Side chains at the interface of a minibinder and a DUF3783 protein

An arginine on a strand of the target is the most distinctive residue of this site: in the starting complex, a phenylalanine and two acidic side chains of the binder all gather around it. The target is a DUF3783 domain-containing protein from Oscillospiraceae, possibly one domain of the full protein, and the binder is a helical minibinder of 94 residues. Every structure here is predicted, and every outcome is computed from those models rather than measured.

Target sequence: MPNQESVLWYCPDPVLFSAARKAFAIQGVRVRPVSPEQMGETVGHLFGLKGFAAREESEAVPAAPAEPALVLSGFSRQRLDALLSAMKRAGVPFIAHKAMLTPTNVSWTFAQLCEELSREHQAVTGGGAAHSGQ

Starting binder sequence: SRERAIRRGVEQFAPLLRELEAILRAEGASAAQIEEVRELDVDILVEIMESAARRVGPGASEEELFEFFSEMLSDYFAGDEVLSERFERLKRRL

A model of the two together, with the target as the first chain:
């Protein structure tokens, strides 16, 4: 029915986590929070996409990153800019670890995506182009 | 009208959130959990409902609008199992 803009939102700071959720709600963006226990789940599973099984409970959970991460699905450029503006107005600092959902990164675990974003961010040194999955 | 639908939606959901707040207090939930619900006052619910109306578009029914709004609230609580479960139970009464 509606054009669904949705995000996976991981943020270990509870104040920033809450502030961003208000921005998401006011902007009409669906939110799927990601917890430290879900770092081994695929991006596709976290978005609820068909064909992406939950991880097995016996598997070790990868360590959660210290930095927040945002994965976006269904956004135009204008809507992404509007969301980022709303987050800034809500007091959420620049989120270095951002990615659009892609056919490549949908199969990665959330931890793998975060590691790749961290690697790419360091290579660009704090001012790089938007990241997308490979 | 769309304005009337937004008003009706807020009037339907606002008491539900106040009831959720009361349940959390009676159960001894944390101050943070109670504040998450208290922060959803009438003004914020109007803003969220207006945003939901823009997303579903002018052709959507009131039922479709309320469903989308309800899902946005479920998203809001989806980081906390207690808040989420209690909200989903109350929501079933609508």
């Amino acid at each position: 029915m509606p054009n669904q803009e949705s995000v996976l939102w991981y943020c270990p700071d509870p104040v920033l986590f809450s502030a961003a959720r208000k921005a998401f709600a006011i902007q009409g963006v669906r939110v799927r929070p990601v917890s430290p226990e879900q770092m081994g789940e695929t991006v596709g599973h976290l978005f609820g996409l068909k064909g992406f099984a939950a991880r097995e409970e016996s598997e070790a959970v990868p360590a959660a990153p210290a930095e927040p991460a945002l994965v976006l699905s269904g956004f135009s450029r204008q809507r992404l800019d509007a969301l980022l503006s709303a987050m800034k107005r809500a007091g959420v600092p620049f989120i270095a670890h951002k990615a659009m959902l892609t056919p490549t990164n949908v199969s990665w675990t959330f931890a793998q995506l975060c590691e790749e974003l961290s690697r790419e961010h360091q290579a660009v040194t704090g001012g790089g182009a938007a990241h997308s999955g490979q | 009208s769309r304005e009337r639908a937004i008003r009706r939606g807020v009037e339907q959901f606002a008491p539900l959130l106040r009831e959720l707040e009361a349940i959390l207090r009676a159960e001894g939930a944390s101050a943070a959990q109670i504040e998450e619900v208290r922060e959803l006052d009438v003004d914020i619910l109007v803003e969220i409902m207006e945003s939901a109306a823009r997303r579903v578009g002018p052709g959507a029914s009131e039922e479709e609008l309320f469903e989308f709004f309800s899902e946005m609230l479920s998203d809001y609580f989806a980081g906390d199992e207690v808040l989420s479960e209690r909200f989903e139970r109350l929501k079933r009464r609508l």

That arginine is target R30, and its binder partners are F68, E71 and D75 on helix 4. Next to the strand lies a target helix bearing R21, K22, A25 and I26, followed by a turn at G28. Binder helix 2 offers E36 and E39 to the two basic residues of that helix, while helix 3 runs past the turn and extends R55 to target E5. Substitutions always refer to the binder, and each round starts from the running best.

Round 1 combines E39A in helix 2 with E71D in helix 4, and the variant scores about level with the start, which remains the running best. Alanine gives up the packing and salt bridge that E39 has with target K22. Aspartate at 71, though shorter than glutamate, still rests against target R30 and pairs with its charge. The K22 salt bridge therefore seems to be worth little, as is common for ion pairs open to water.

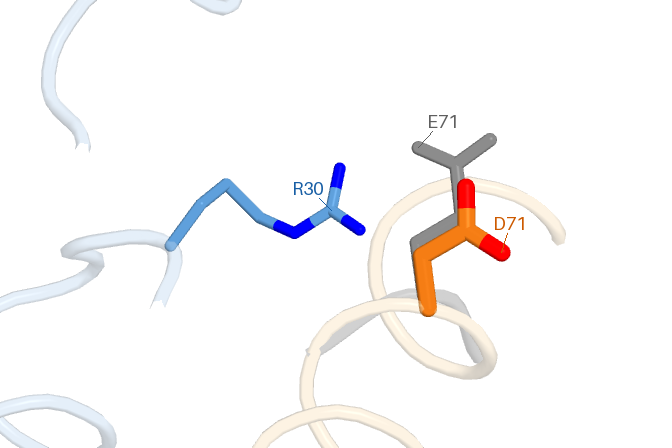
E71D beside target R30, with the old side chain in gray, the new one in orange and the target in blue. In every panel, a dashed line is a polar contact in that particular model; the text goes by what most predictions agree on, which may be fewer bonds.

Round 2 makes D75E and A78V, and comes out behind in the prediction. Binder D75 lies against target R30 and V31, forming a salt bridge with the first and a hydrogen bond to the backbone of the second. A78, in the following loop, touches target P33. The variant cannot be placed reliably on the target. Both new side chains are larger and may fit poorly, but their effects cannot be separated.

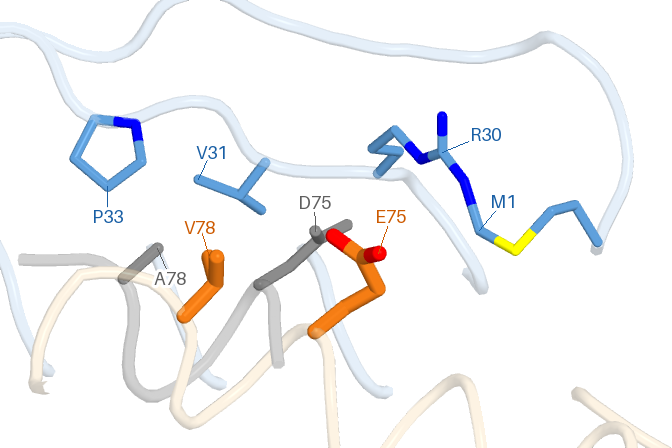
D75E and A78V with target R30, V31 and P33.

Round 3 tries Y76L in helix 4, for a large predicted gain. The tyrosine engages target R21 through a backbone hydrogen bond. Leucine keeps that bond and also settles against target R21 and A25, while binder D75 gains its own backbone hydrogen bond to R21. A compact aliphatic group probably suits the alanine methyl and the hydrocarbon stem of the arginine better than a long phenolic ring does. Y76L is carried forward.

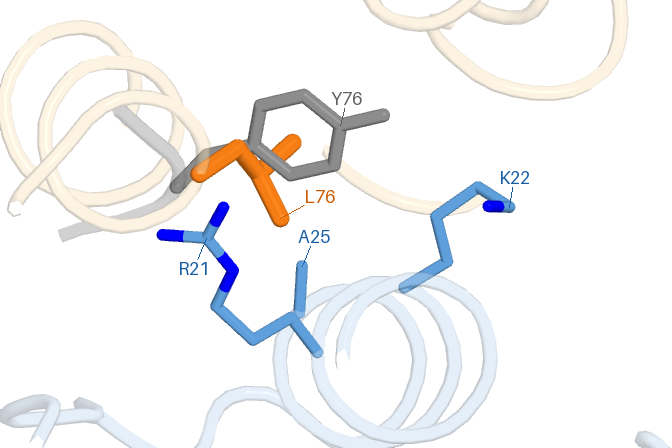
Y76L with target R21, K22 and A25.

Round 4 introduces R55G in helix 3 and scores far below the new running best. There, the arginine forms a salt bridge with target E5, lies against N3 and G28, and hydrogen bonds to both their backbones. With glycine, no dependable binding arrangement emerges. Removing the side chain forfeits its interactions, and the flexibility of glycine may also loosen the helix.

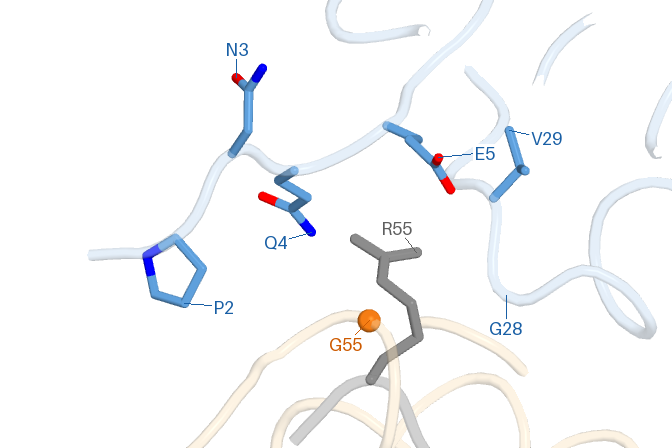
R55G with target N3, E5, G28 and their neighbours.

Round 5 pairs E36I with L76Q, and the predicted loss is large. Binder E36 has a hydrogen bond to target S18 and a salt bridge with R21, whereas isoleucine merely leans on R21. Glutamine at 76 still touches target A25, but trades the R21 contacts for a hydrogen bond to the backbone of target V29. The whole binder shifts, taking its F68 off target R30. Either substitution could be responsible, and the new hydrogen bond evidently does not make up for the disruption.

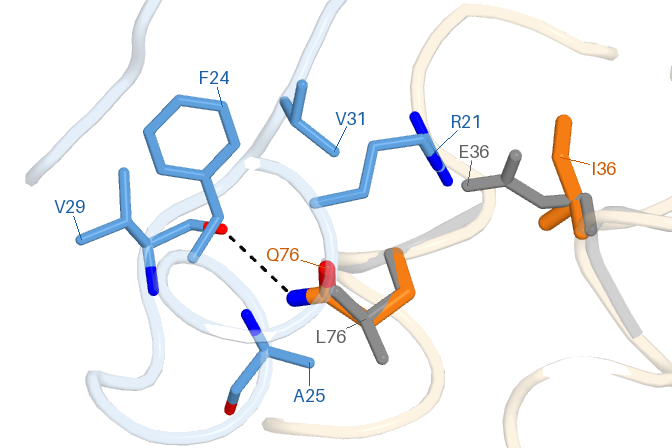
L76Q and E36I with target R21, A25 and V29, the old binder superimposed on the new pose.

Round 6, R55Q with L76A, comes out far behind, and the model leaves the binder's position uncertain. Glutamine can donate hydrogen bonds but lacks the charge that pairs with target E5. Alanine offers much less surface than leucine to target R21 and A25. Two parts of the interface are plausibly weakened at once.

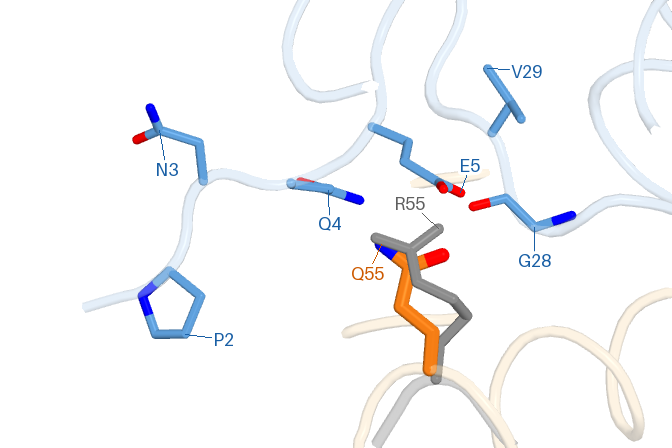
R55Q with target N3, E5, G28 and nearby residues.

Round 7 tests E71W alone and gives a large predicted loss. The glutamate forms a salt bridge with target R30, while the tryptophan variant has no trustworthy placement. Since aspartate is tolerated here, the likely causes are the bulk of the indole ring, the missing charge, or both.

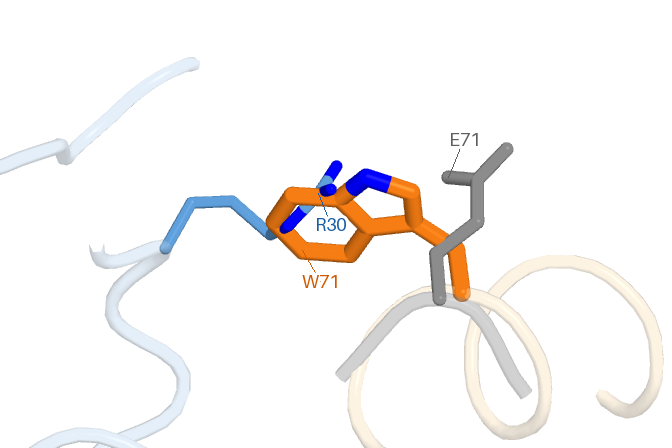
E71W beside target R30, the variant superimposed on the earlier design's pose.

Round 8 brings E39G and E71Q, and the prediction is essentially unchanged, so neither is kept. Glycine only grazes target K22, again suggesting that this salt bridge is dispensable. Glutamine at 71 lies against target R30 and hydrogen bonds to it in place of the ion pair. A neutral polar group can apparently serve here, which points to size or shape as the trouble with tryptophan.

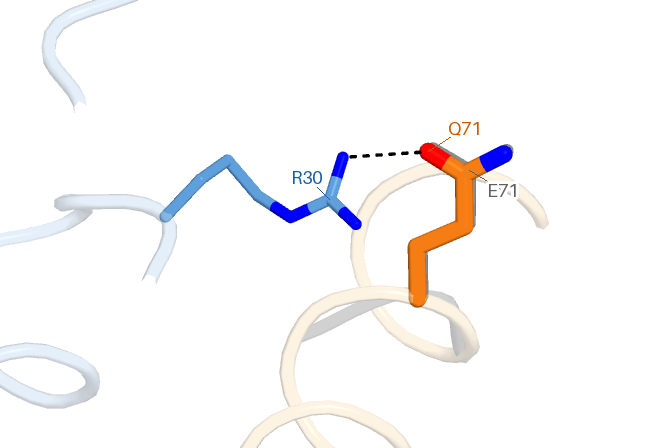
E71Q beside target R30.

In round 9, R54K in helix 3 and F77V in helix 4 together score far below the running best. Binder R54 only brushes target I26, and lysine makes no lasting contact. Position 77 is marginally in touch with target R21 both before and after. Elsewhere, binder E36 loses its hydrogen bond to target S18. These small differences do not explain so large a loss; an effect on the binder's own packing is one possibility.

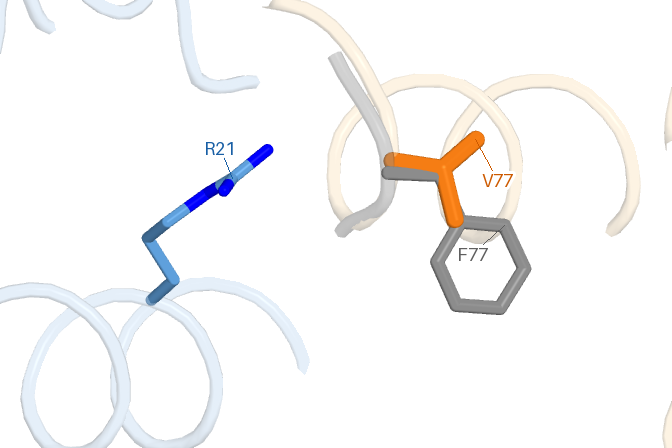
F77V beside target R21.

Round 10 changes two residues of helix 4, M72V and D75N, and comes out far behind. Methionine covers target A25 and G28, but the shorter valine scarcely reaches G28. Asparagine, although shaped like aspartate, holds none of the former contacts with target R21, R30 and V31, and the binder moves on the target. Lost reach at 72 and lost charge at 75 are both reasonable explanations.

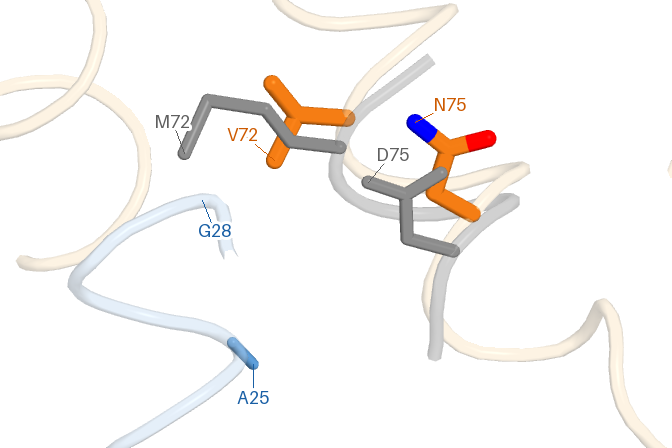
D75N and M72V with target A25 and G28, the old binder superimposed on the new pose.

Round 11 makes the single substitution D75H, with a large predicted loss. Histidine still lies against target R30 and V31 and keeps the hydrogen bond to the V31 backbone. Gone are the salt bridge with R30 and the backbone hydrogen bond to target R21, and binder M72 comes away from target A25. Because only position 75 changes, this is the clearest evidence that a small carboxylate supplies something that packing on the strand cannot replace.

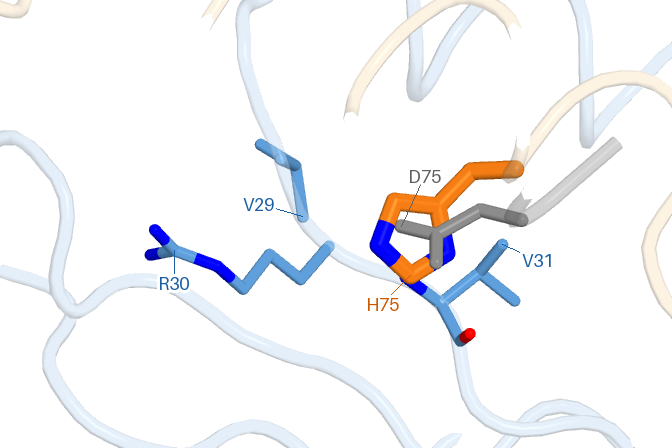
D75H with target V29, R30 and V31.

Round 12 joins R55M to M72V and scores far below the running best. No reliable complex is predicted. Methionine retains much of the length of arginine but cannot reproduce its salt bridge or donate its hydrogen bonds, and valine again shortens position 72. Both original residues touch target G28, so the pair may undermine the hold on that turn.

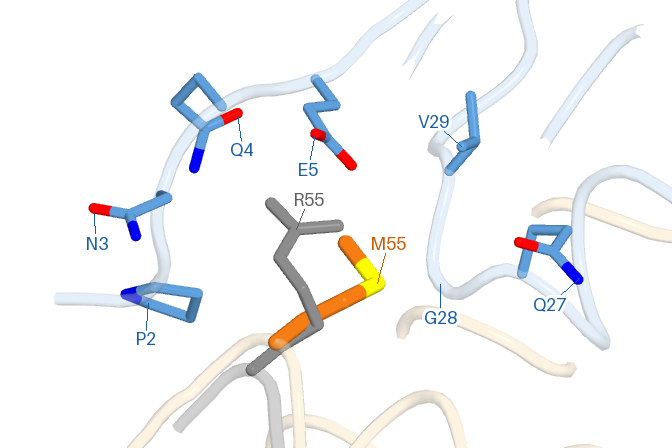
R55M with target N3, E5 and G28, the variant superimposed on the earlier design's pose.

Round 13 combines R54T and D75L, and the result is a large predicted loss with no well-defined docking. Leucine has roughly the branching of aspartate, but its side chain can neither pair with target R30 nor hydrogen bond to V31. That fits the reading of D75H, although threonine may contribute, since position 54 also changes in the loss of round 9.

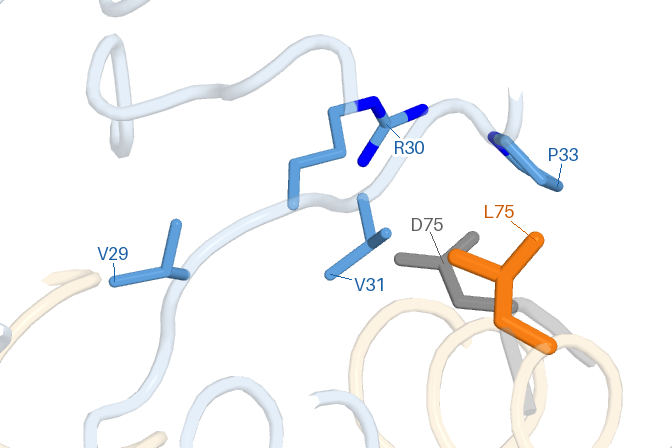
D75L with target V29, R30, V31 and P33.

Round 14, E47H with L76Q, falls far behind in the prediction. In the running best, E47 of helix 3 rests on target I26 and L76 on target R21 and A25; the variant's contacts are too uncertain to read. Both variants containing Q76 fare badly, which suggests that an amide is unsuited to this nonpolar patch, though neither tests it alone.

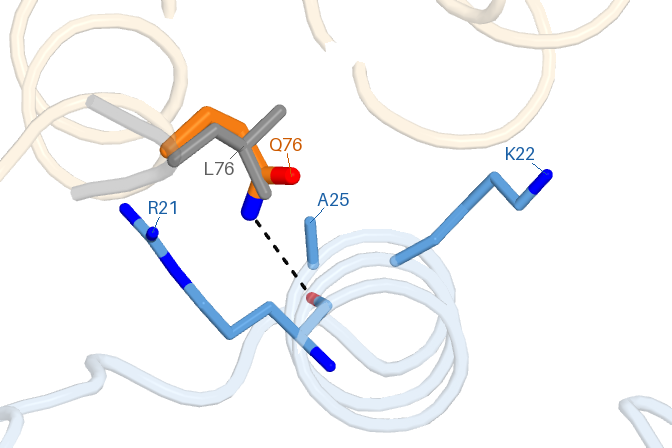
L76Q with target R21, K22 and A25.

Round 15 makes E39D and E47R, and scores above the running best. Aspartate at 39 loses the salt bridge and hardly meets target K22. Arginine at 47 lies against target I26, as glutamate does before it. The contacts do not account for the gain. A less negative binder may suit this arginine- and lysine-rich site, but neither substitution can be credited separately. Both are carried forward with Y76L.

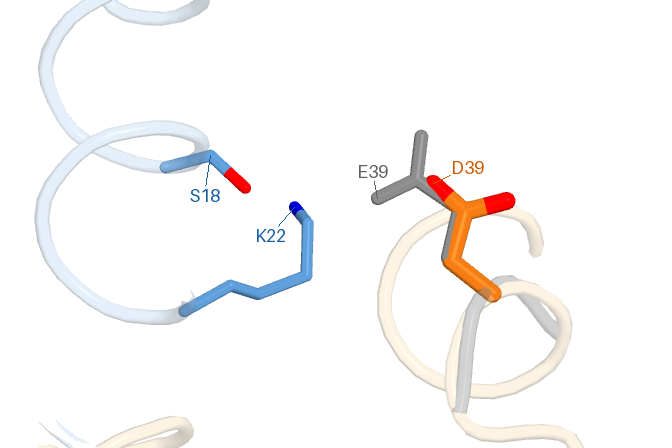
E39D with target S18 and K22.

Round 16 tries R47P and F77Q, for a large predicted loss and a binder that cannot be positioned with confidence. Proline replaces the side chain resting on target I26 and, lacking a backbone NH, may distort helix 3. Binder F77 has only a glancing contact with target R21, yet both variants that replace it fall far behind. It may support the binder's fold, although it is never changed alone.

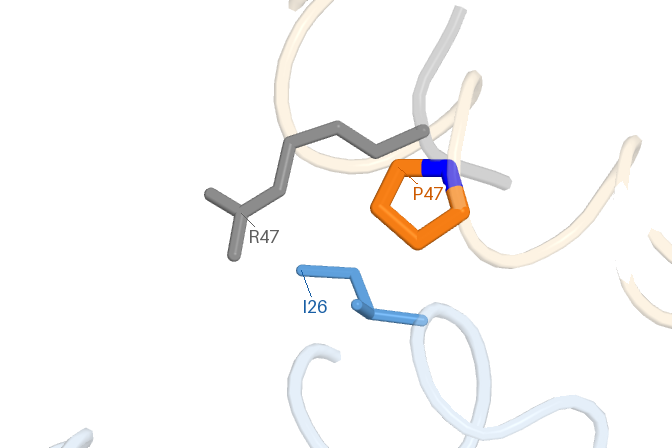
R47P beside target I26, the variant superimposed on the earlier design's pose.

Round 17 introduces F68Y in helix 4, which scores on a par with the running best and is not kept. Phenylalanine lies against target R30, whereas tyrosine just skims target P2, Q4 and R30, and binder R55 adds packing against target E5. The extra hydroxyl seems to be accommodated without net benefit.

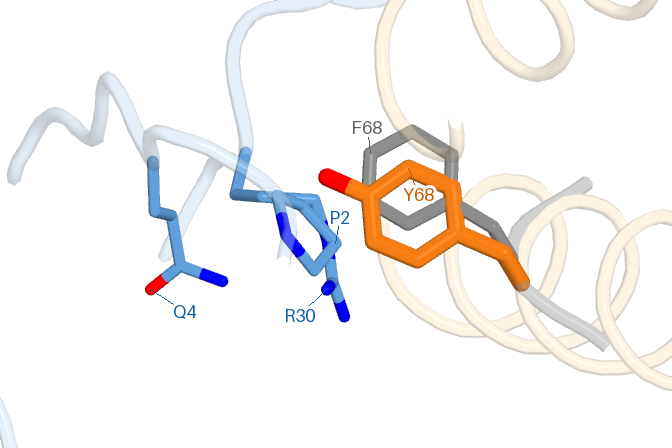
F68Y with target P2, Q4 and R30.

Round 18 makes M72L and comes out ahead in the prediction. Where methionine touches target A25 and G28, leucine lies along G28, V29 and R30. Binder S51 gains packing against target Q27, as does binder E71 against R30, while binder E36 loses its salt bridge with target R21. Leucine probably fits the start of the strand more closely, with a reach that valine lacks. M72L is kept.

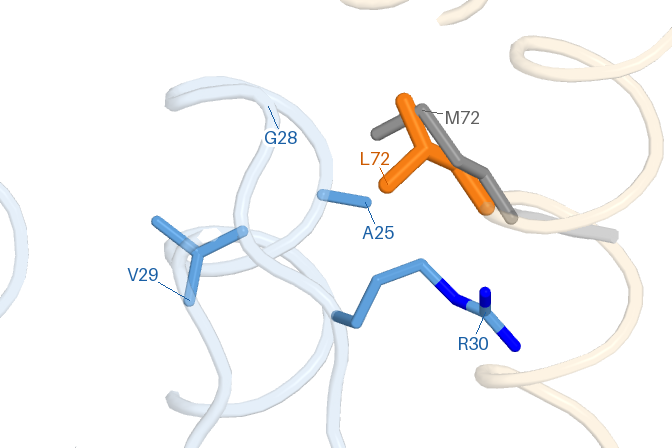
M72L with target A25, G28, V29 and R30.

The best design overall carries E39D, E47R, M72L and Y76L. It scores far above the start, and its interface is predicted with confidence.

Final binder sequence: SRERAIRRGVEQFAPLLRELEAILRAEGASAAQIEEVRDLDVDILVRIMESAARRVGPGASEEELFEFFSELLSDLFAGDEVLSERFERLKRRL

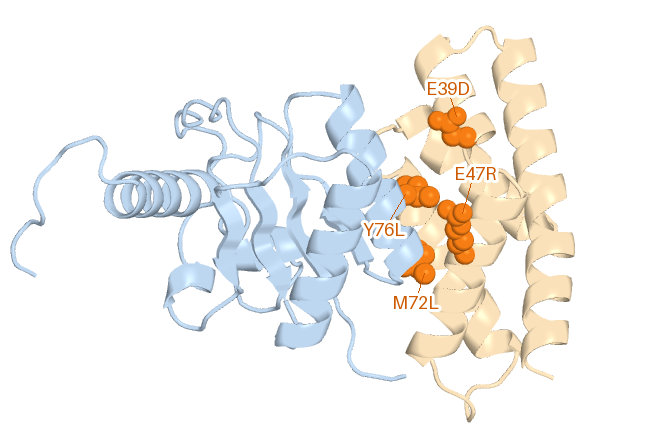
The whole final complex, with the target in pale blue, the binder in pale orange and the side chains that differ from the start as orange spheres.

The predictions favor an interface built around binder helix 4. Position 75 does best as aspartate, which pairs with target R30 and hydrogen bonds to the backbone of V31. Leucines are favored on either side of it, at 72 against target G28 to R30 and at 76 against target R21 and A25. On helix 3, the preference is for arginine at 55, spanning target E5 and the G28 turn.

Other binder positions allow more choice. Position 71 accepts glutamate, aspartate or glutamine facing target R30, and 68 accepts phenylalanine or tyrosine. Position 39 needs no salt bridge with target K22, and aspartate there is favored together with arginine at 47.

The predictions argue directly against glycine at 55, tryptophan at 71, histidine at 75 and tyrosine in place of leucine at 76. From paired substitutions, and so less firmly, they also discourage other replacements at 55 and 75, valine at 72, alanine or glutamine at 76, proline at 47, and changes to R54 and F77. Overall, they favor medium-sized aliphatic side chains on the target's nonpolar patches, flanked by an aspartate for its R30 and an arginine for its E5.